Q: The target is a DinB family protein from Bacteroidota, with this sequence: MLYLSLQNRLKEQHLAIEEVIRNTEASRLSLVPSPGKWSAKDNIVHLAKYQPVFIERINTILKTDLPSFERYLAENDPEFERWRVMDIKDLLERMKADRQLLFNLIISLSDKDLQRVGKHPKFGMLTITQWTEFFVLHEAHHIFTIFQLTNDIQLK

The starting design is a 64-residue minibinder: GLTEEEKGMTGDEEFAHLTRRLYSLLAQAAATSDPEELEEILRAIREAWNKMFGDSPKDKQVKR

Here is the predicted structure of the unmutated complex.
């Protein structure tokens, strides 16, 4: 069974995005901080788009022995630009709906299923438990970036 | 020079190592009340995340 702290993060961590941006105007959320960097909105788009990719990876691990995955790159995803023009409200609603699917999938898995592995291009053979930890840490990284951008906090 | 002595760490061992490091840094951040110490810890947290997720947006660790 997935340990409780990971379950809690998976269930609720994404809800922090709405709190982080609640007092920031949409035009400011779209500001690119410097050439080659993402705006706060771009980070939200990336997280929303990555979630269905992650769900598909989990389903593949459940159906296929030892699958290997290529690194996901947002600039190689033709749908990224289509999602960039969506209203942030719609992105967040889609993210919540997809999270419910992901959470229900993961908590339903047996211990044997959780031990199934898929090959990450950088980190090698990871169990579904480790893939889930990767997912929430990746999300936390981008939420922290969104927080920094909405509060003008720059770390060196 | 010496060979890749500890470059023999497997990918999953590296993931576990970075994850433990990240949680240790988060615990340190939660334990300190010194603002200067907190800023150093937050910089280390960002560095660990960049090592883990070295993302496609460029400038993932430009030095200056």

A: All structures and outcomes here are computed predictions, not experimental measurements.

Q: With the starting design as the baseline, what does F53W/S56N do in the binder?

A: It is predicted to destabilize the complex, so the baseline stays. Binder F53, in helix 3, nestles against target F134, L137, H138 and H141, while binder S56, in the following loop, has no steady partner. The variant cannot be placed on the target with confidence. Tryptophan may be too bulky for that site, though either mutation could be responsible.

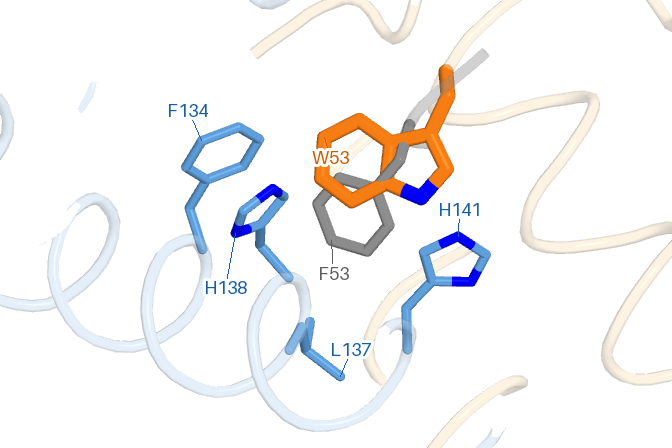
F53W near target F134, L137, H138 and H141, with the old side chain gray, the new one orange and target residues blue. Throughout, dashed lines are the polar contacts of just the one model drawn; the text goes by what most predictions agree on, which may be fewer bonds.

Q: What about R46Q/G54Y?

A: The calculation strongly favors it, and it becomes the baseline. In helix 3, binder R46 hydrogen-bonds to target Q148, whereas Q46 only grazes that area. In the loop, binder G54 merely brushes target R71, but Y54 lies against target H141 and hydrogen-bonds to it. Elsewhere, binder W49 gains a hydrogen bond to the target's L137 backbone, binder D59 a salt bridge with target R71, and binder R64 contact with target W38, while binder Y23 loses target E133. A ring offering both surface and a hydrogen bond plausibly helps, but neither mutation is tested alone.

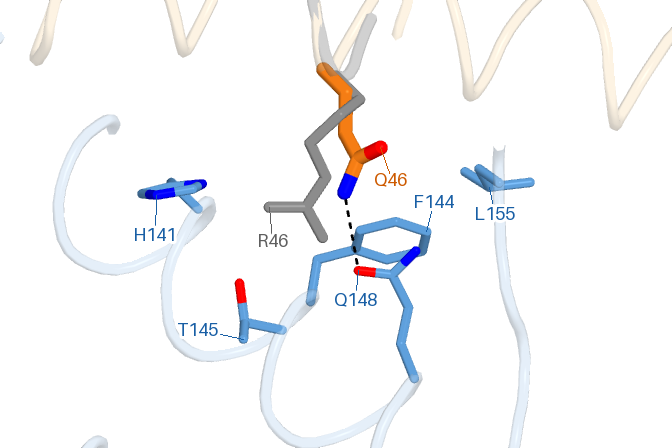
R46Q with target H141, F144, T145, Q148 and L155.

Q: How does M52L fare?

A: It is disfavored and is not kept. Binder M52, in helix 3, touches target F123, F134 and L137; leucine no longer reaches F134. Methionine's longer, flexible chain probably fits this hydrophobic patch better than a branched one. The binder's tail also shifts: D59 loses its salt bridge, and K63 replaces R64 against target W38.

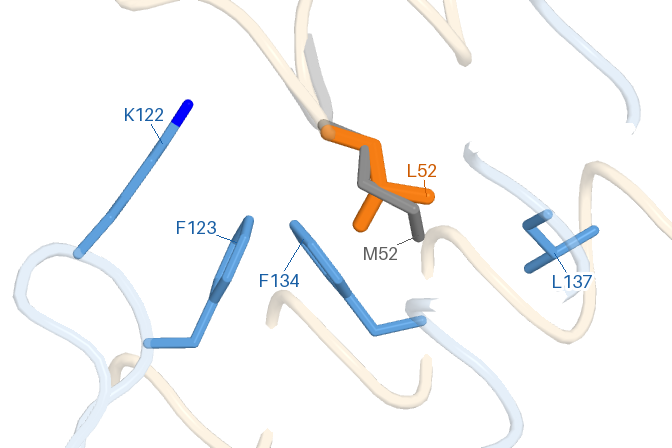
M52L with target K122, F123, F134 and L137.

Q: And F53L/Y54F?

A: This pair is predicted to destabilize the complex greatly, so the baseline stands. Leucine removes the binder ring lying among target F134, L137, H138 and H141, and phenylalanine removes the hydroxyl of binder Y54, which hydrogen-bonds to target H141. Either loss could matter, and there is no reliable bound model from which to read new contacts.

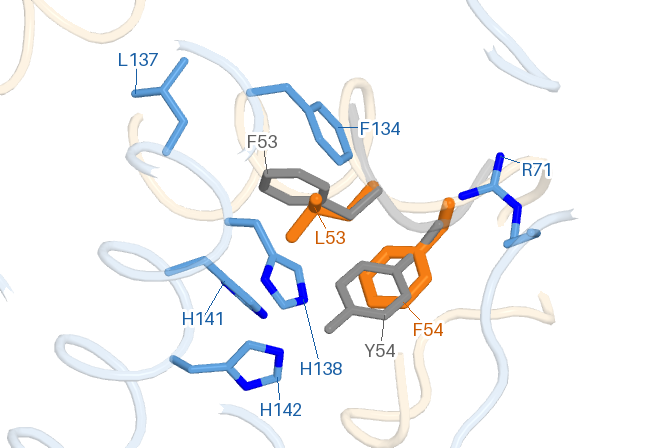
F53L/Y54F with target R71, F134, L137, H138, H141 and H142.

Q: What happens with F15Y?

A: The calculation disfavors it, and F15 stays. This helix 2 residue rests against target F123, L126, Q130, E133 and F134. Tyrosine adds hydrogen bonds to the target backbone at Q130 and F134 but loses E133, and binder D59 loses its salt bridge. The new bonds may not repay the cost of burying a polar group in a largely hydrophobic site.

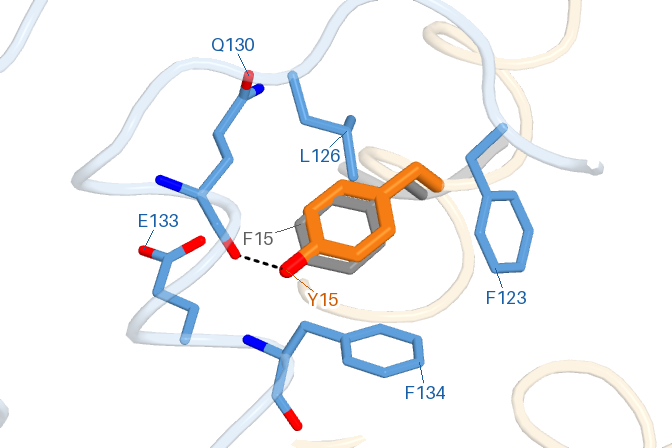
F15Y with target F123, L126, Q130, E133 and F134.

Q: What does K63H/R64F do at the end of the tail?

A: Predicted stability is about the same, so neither mutation is kept. Binder K63 only skims the target, while H63 hydrogen-bonds to target R71 and touches K122. Binder position 64 leaves target W38 for a pocket formed by H46, Y50, Y72, F134 and H138. Binder K60 meets target G36, and binder D59 loses its salt bridge. The richer contacts do not explain the flat result.

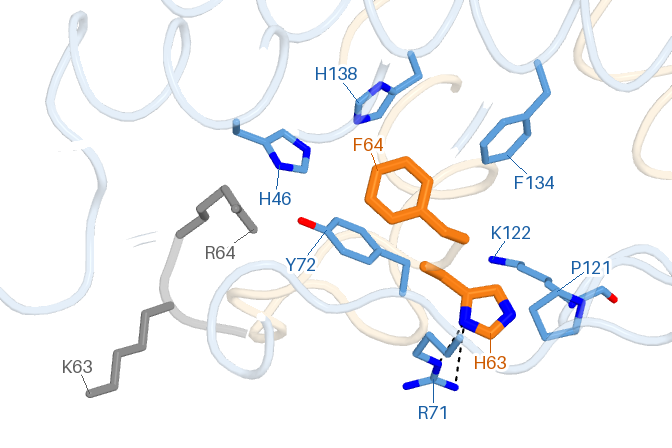
K63H/R64F, with the old binder laid onto the new pose, near target H46, R71, Y72, K122, F134 and H138.

Q: How about R43E/S56W?

A: It is strongly disfavored and is dropped. Binder R43, in helix 3, lies against target K156, and binder S56 has no lasting contact. The variant's placement is too uncertain to show whether the charge reversal or the large ring in the loop is to blame.

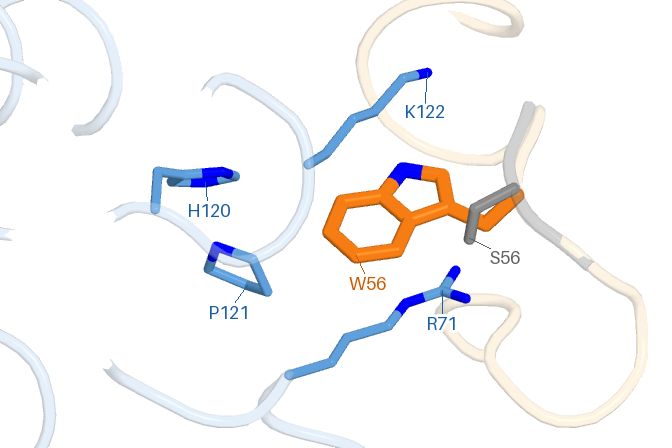
S56W with target R71, H120, P121 and K122.

Q: What is the outcome for W49F/R64V?

A: It is predicted to stabilize the complex and becomes the baseline. In helix 3, binder F49 keeps tryptophan's contacts with target A140, H141 and F144, giving up the hydrogen bond to L137. Where binder R64 leans on target W38, V64 tucks among target Y50, Y72, F134 and H138, and its backbone hydrogen-bonds to target R57 and the Y72 backbone. Binder T19 and Y23 also engage target E133, while binder D59 loses its salt bridge. Anchoring the tail may help, but F64 reaches the same pocket in the earlier variant without a gain, and the credit here belongs to the pair.

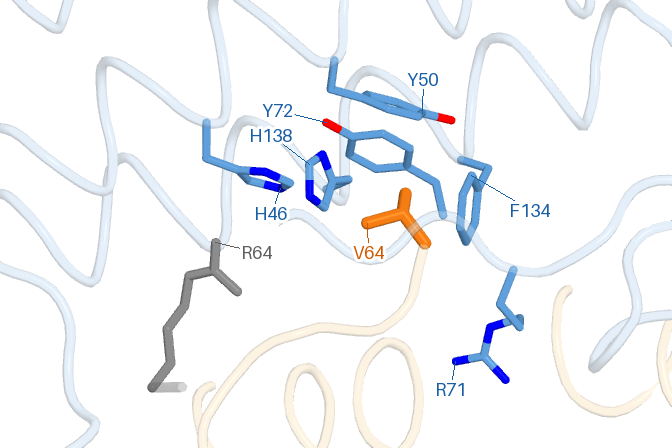
R64V, with the old binder laid onto the new pose, near target H46, Y50, R71, Y72, F134 and H138.

Q: And F15H/D55S?

A: This variant is disfavored, leaving the baseline in place. Binder H15 keeps most of phenylalanine's contacts and hydrogen-bonds to the target's Q130 backbone, but both it and binder Y23 lose target E133. In the loop, binder D55 forms salt bridges with target R71 and K122; serine offers just a hydrogen bond to R71. Binder Y54 also loses its backbone bond to target K122. A more polar ring and the lost charge pairing could both contribute.

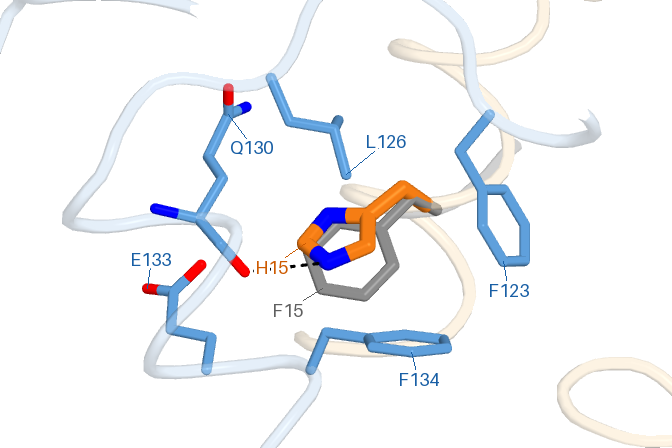
F15H with target F123, L126, Q130, E133 and F134.

Q: What does D12P do?

A: It makes little difference to the prediction and is not kept. Binder D12, in helix 2, shares a backbone hydrogen bond with target F123. Proline loses that bond and rests against target G124, so either the new contact compensates or the bond contributes little.

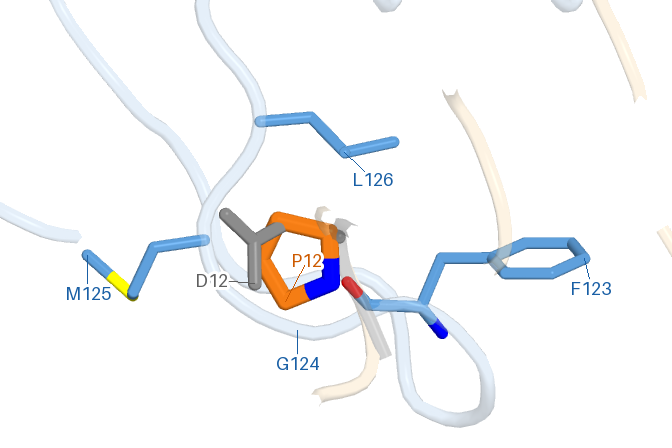
D12P with target F123, G124, M125 and L126.

Q: How does L42W/F53Q compare with the baseline?

A: It is predicted to destabilize the complex severely and is set aside. In helix 3, binder L42 touches target F144 and L155, and binder F53 occupies the site around target F134 and L137. No dependable arrangement emerges for the variant. Polar glutamine is probably a poor substitute for that ring, though tryptophan's bulk may also interfere.

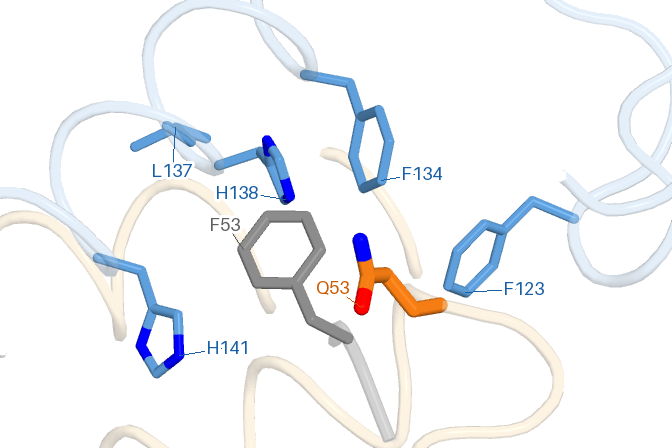
F53Q with target F123, F134, L137, H138 and H141.

Q: What about D12G?

A: The calculation is essentially indifferent, so D12 stays. Glycine keeps the backbone hydrogen bond with target F123, which suggests that the aspartate side chain adds little.

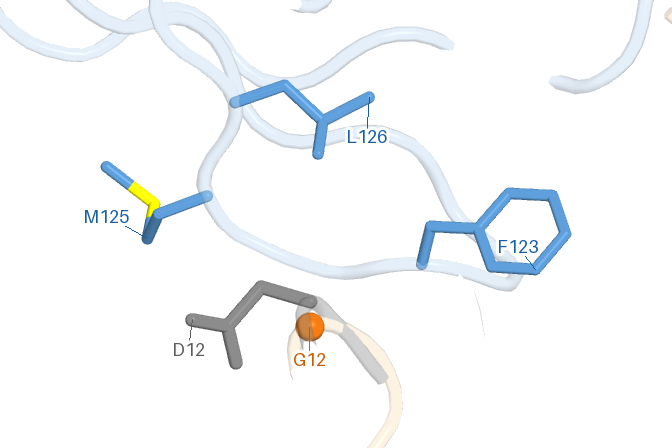
D12G with target F123, M125 and L126.

Q: And L42F?

A: Predicted stability hardly moves, and the baseline keeps L42. Phenylalanine preserves the contacts with target F144 and L155 and also reaches F147. There appears to be room for a ring, but no reward for it.

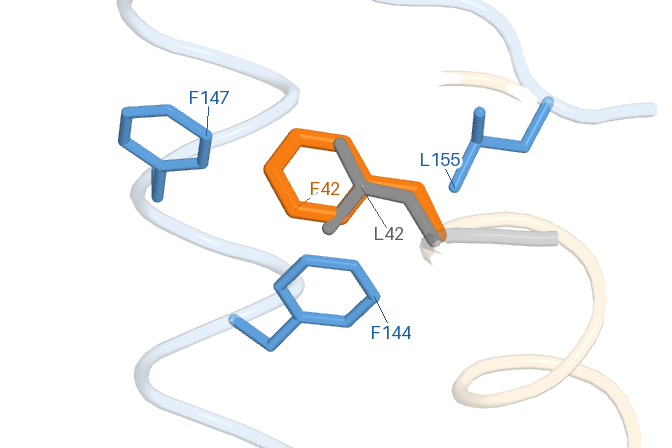
L42F with target F144, F147 and L155.

Q: What happens with G11M/K63Y?

A: The calculation strongly disfavors it, so it is not carried forward. Binder G11, in helix 2, lightly brushes target K122 and F123, while methionine presses against F123 and G124. In this baseline, binder K63 lies along target R71 and L73, its backbone hydrogen-bonded to R71. Tyrosine still touches target R71, but loses that bond and trades L73 for P121. A displaced tail or crowding at binder position 11 might explain the result.

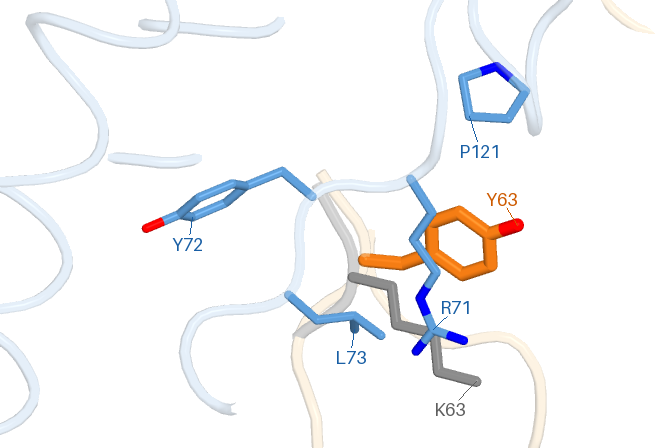
K63Y with target R71, Y72, L73 and P121.

Q: How does E14L fare?

A: It is predicted to stabilize the complex and becomes the baseline. At this helix 2 position, both glutamate and leucine touch target F123, but leucine likely suits the aromatic ring better because it brings hydrocarbon surface without a charge. Binder M52 also gains a backbone hydrogen bond to target K122.

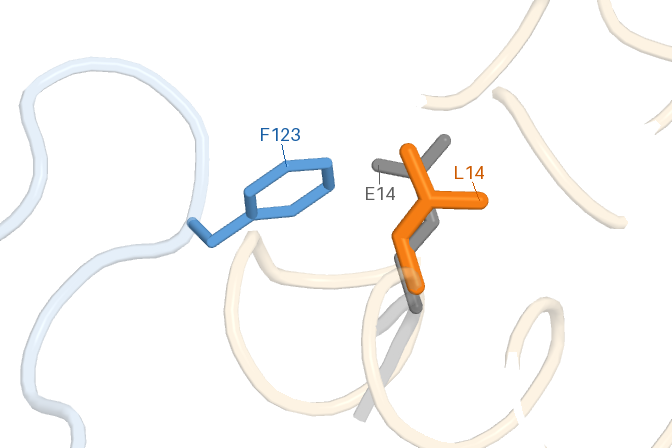
E14L with target F123.

Q: What does F53I/K60R do?

A: It is disfavored, and the baseline holds. Binder I53 still meets target F134, H138 and H141 but loses L137. In the tail, binder K60 touches target G36, whereas R60 sits near the similarly charged target K37. Binder D55 also loses its salt bridge with target K122, and binder Q61 loses contacts with target G36 and W38. Poorer filling of the site and charge repulsion are both plausible causes.

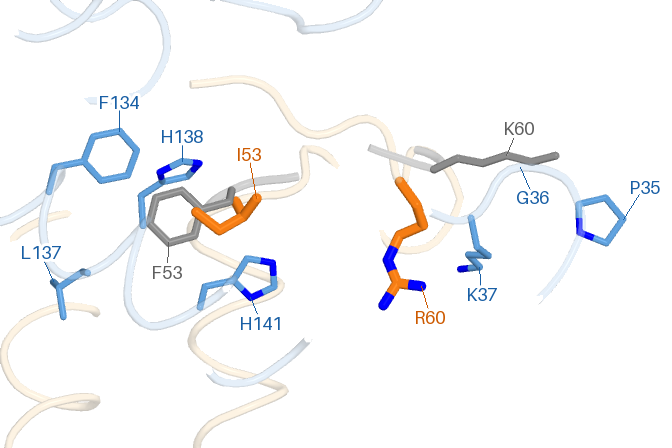
F53I/K60R with target P35, G36, K37, F134, L137, H138 and H141.

Q: Which design ranks best overall?

A: The one carrying E14L/R46Q/W49F/G54Y/R64V, which the calculation strongly favors over the start and models with a confident interface: GLTEEEKGMTGDELFAHLTRRLYSLLAQAAATSDPEELEEILRAIQEAFNKMFYDSPKDKQVKV

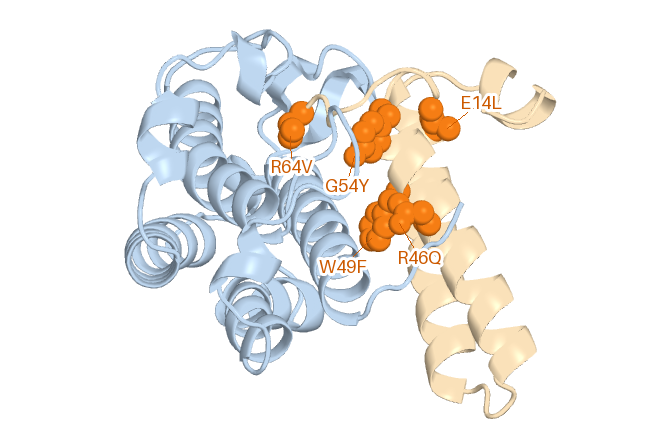
The whole final complex, with the target pale blue, the binder pale orange and side chains that differ from the start as orange spheres.

Q: What does this target want from a binder?

A: The predictions favor a hydrophobic face on helices 2 and 3 covering target F123, F134, L137, H141 and F144. On the binder, that means leucine over glutamate at 14, phenylalanine over tyrosine at 15 and methionine over leucine at 52, each supported by a single mutation. Phenylalanine at 49 and 53 completes that face, though the evidence there comes from paired mutations.

Beyond the helices, the favored design sets binder Y54 against target H141, pairs binder D55 with target R71 and K122, and seats binder V64 among target Y50, Y72, F134 and H138, with backbone hydrogen bonds holding the tail. Binder Y23 hydrogen-bonds to target R9 and E133, and binder Q46 now does so to target Q148. Binder position 12 tolerates glycine or proline, and 42 tolerates phenylalanine.

The predictions argue against polar rings at binder position 15 and against replacing F53, since every variant that does either is disfavored. More tentatively, they discourage removing the binder's D55 charge or Y54 hydroxyl, adding bulk at 11, 56 or 63, reversing the charge at 43, and placing arginine near target K37. Extra contacts alone do not ensure a better prediction; the side chain's shape and polarity have to suit the site.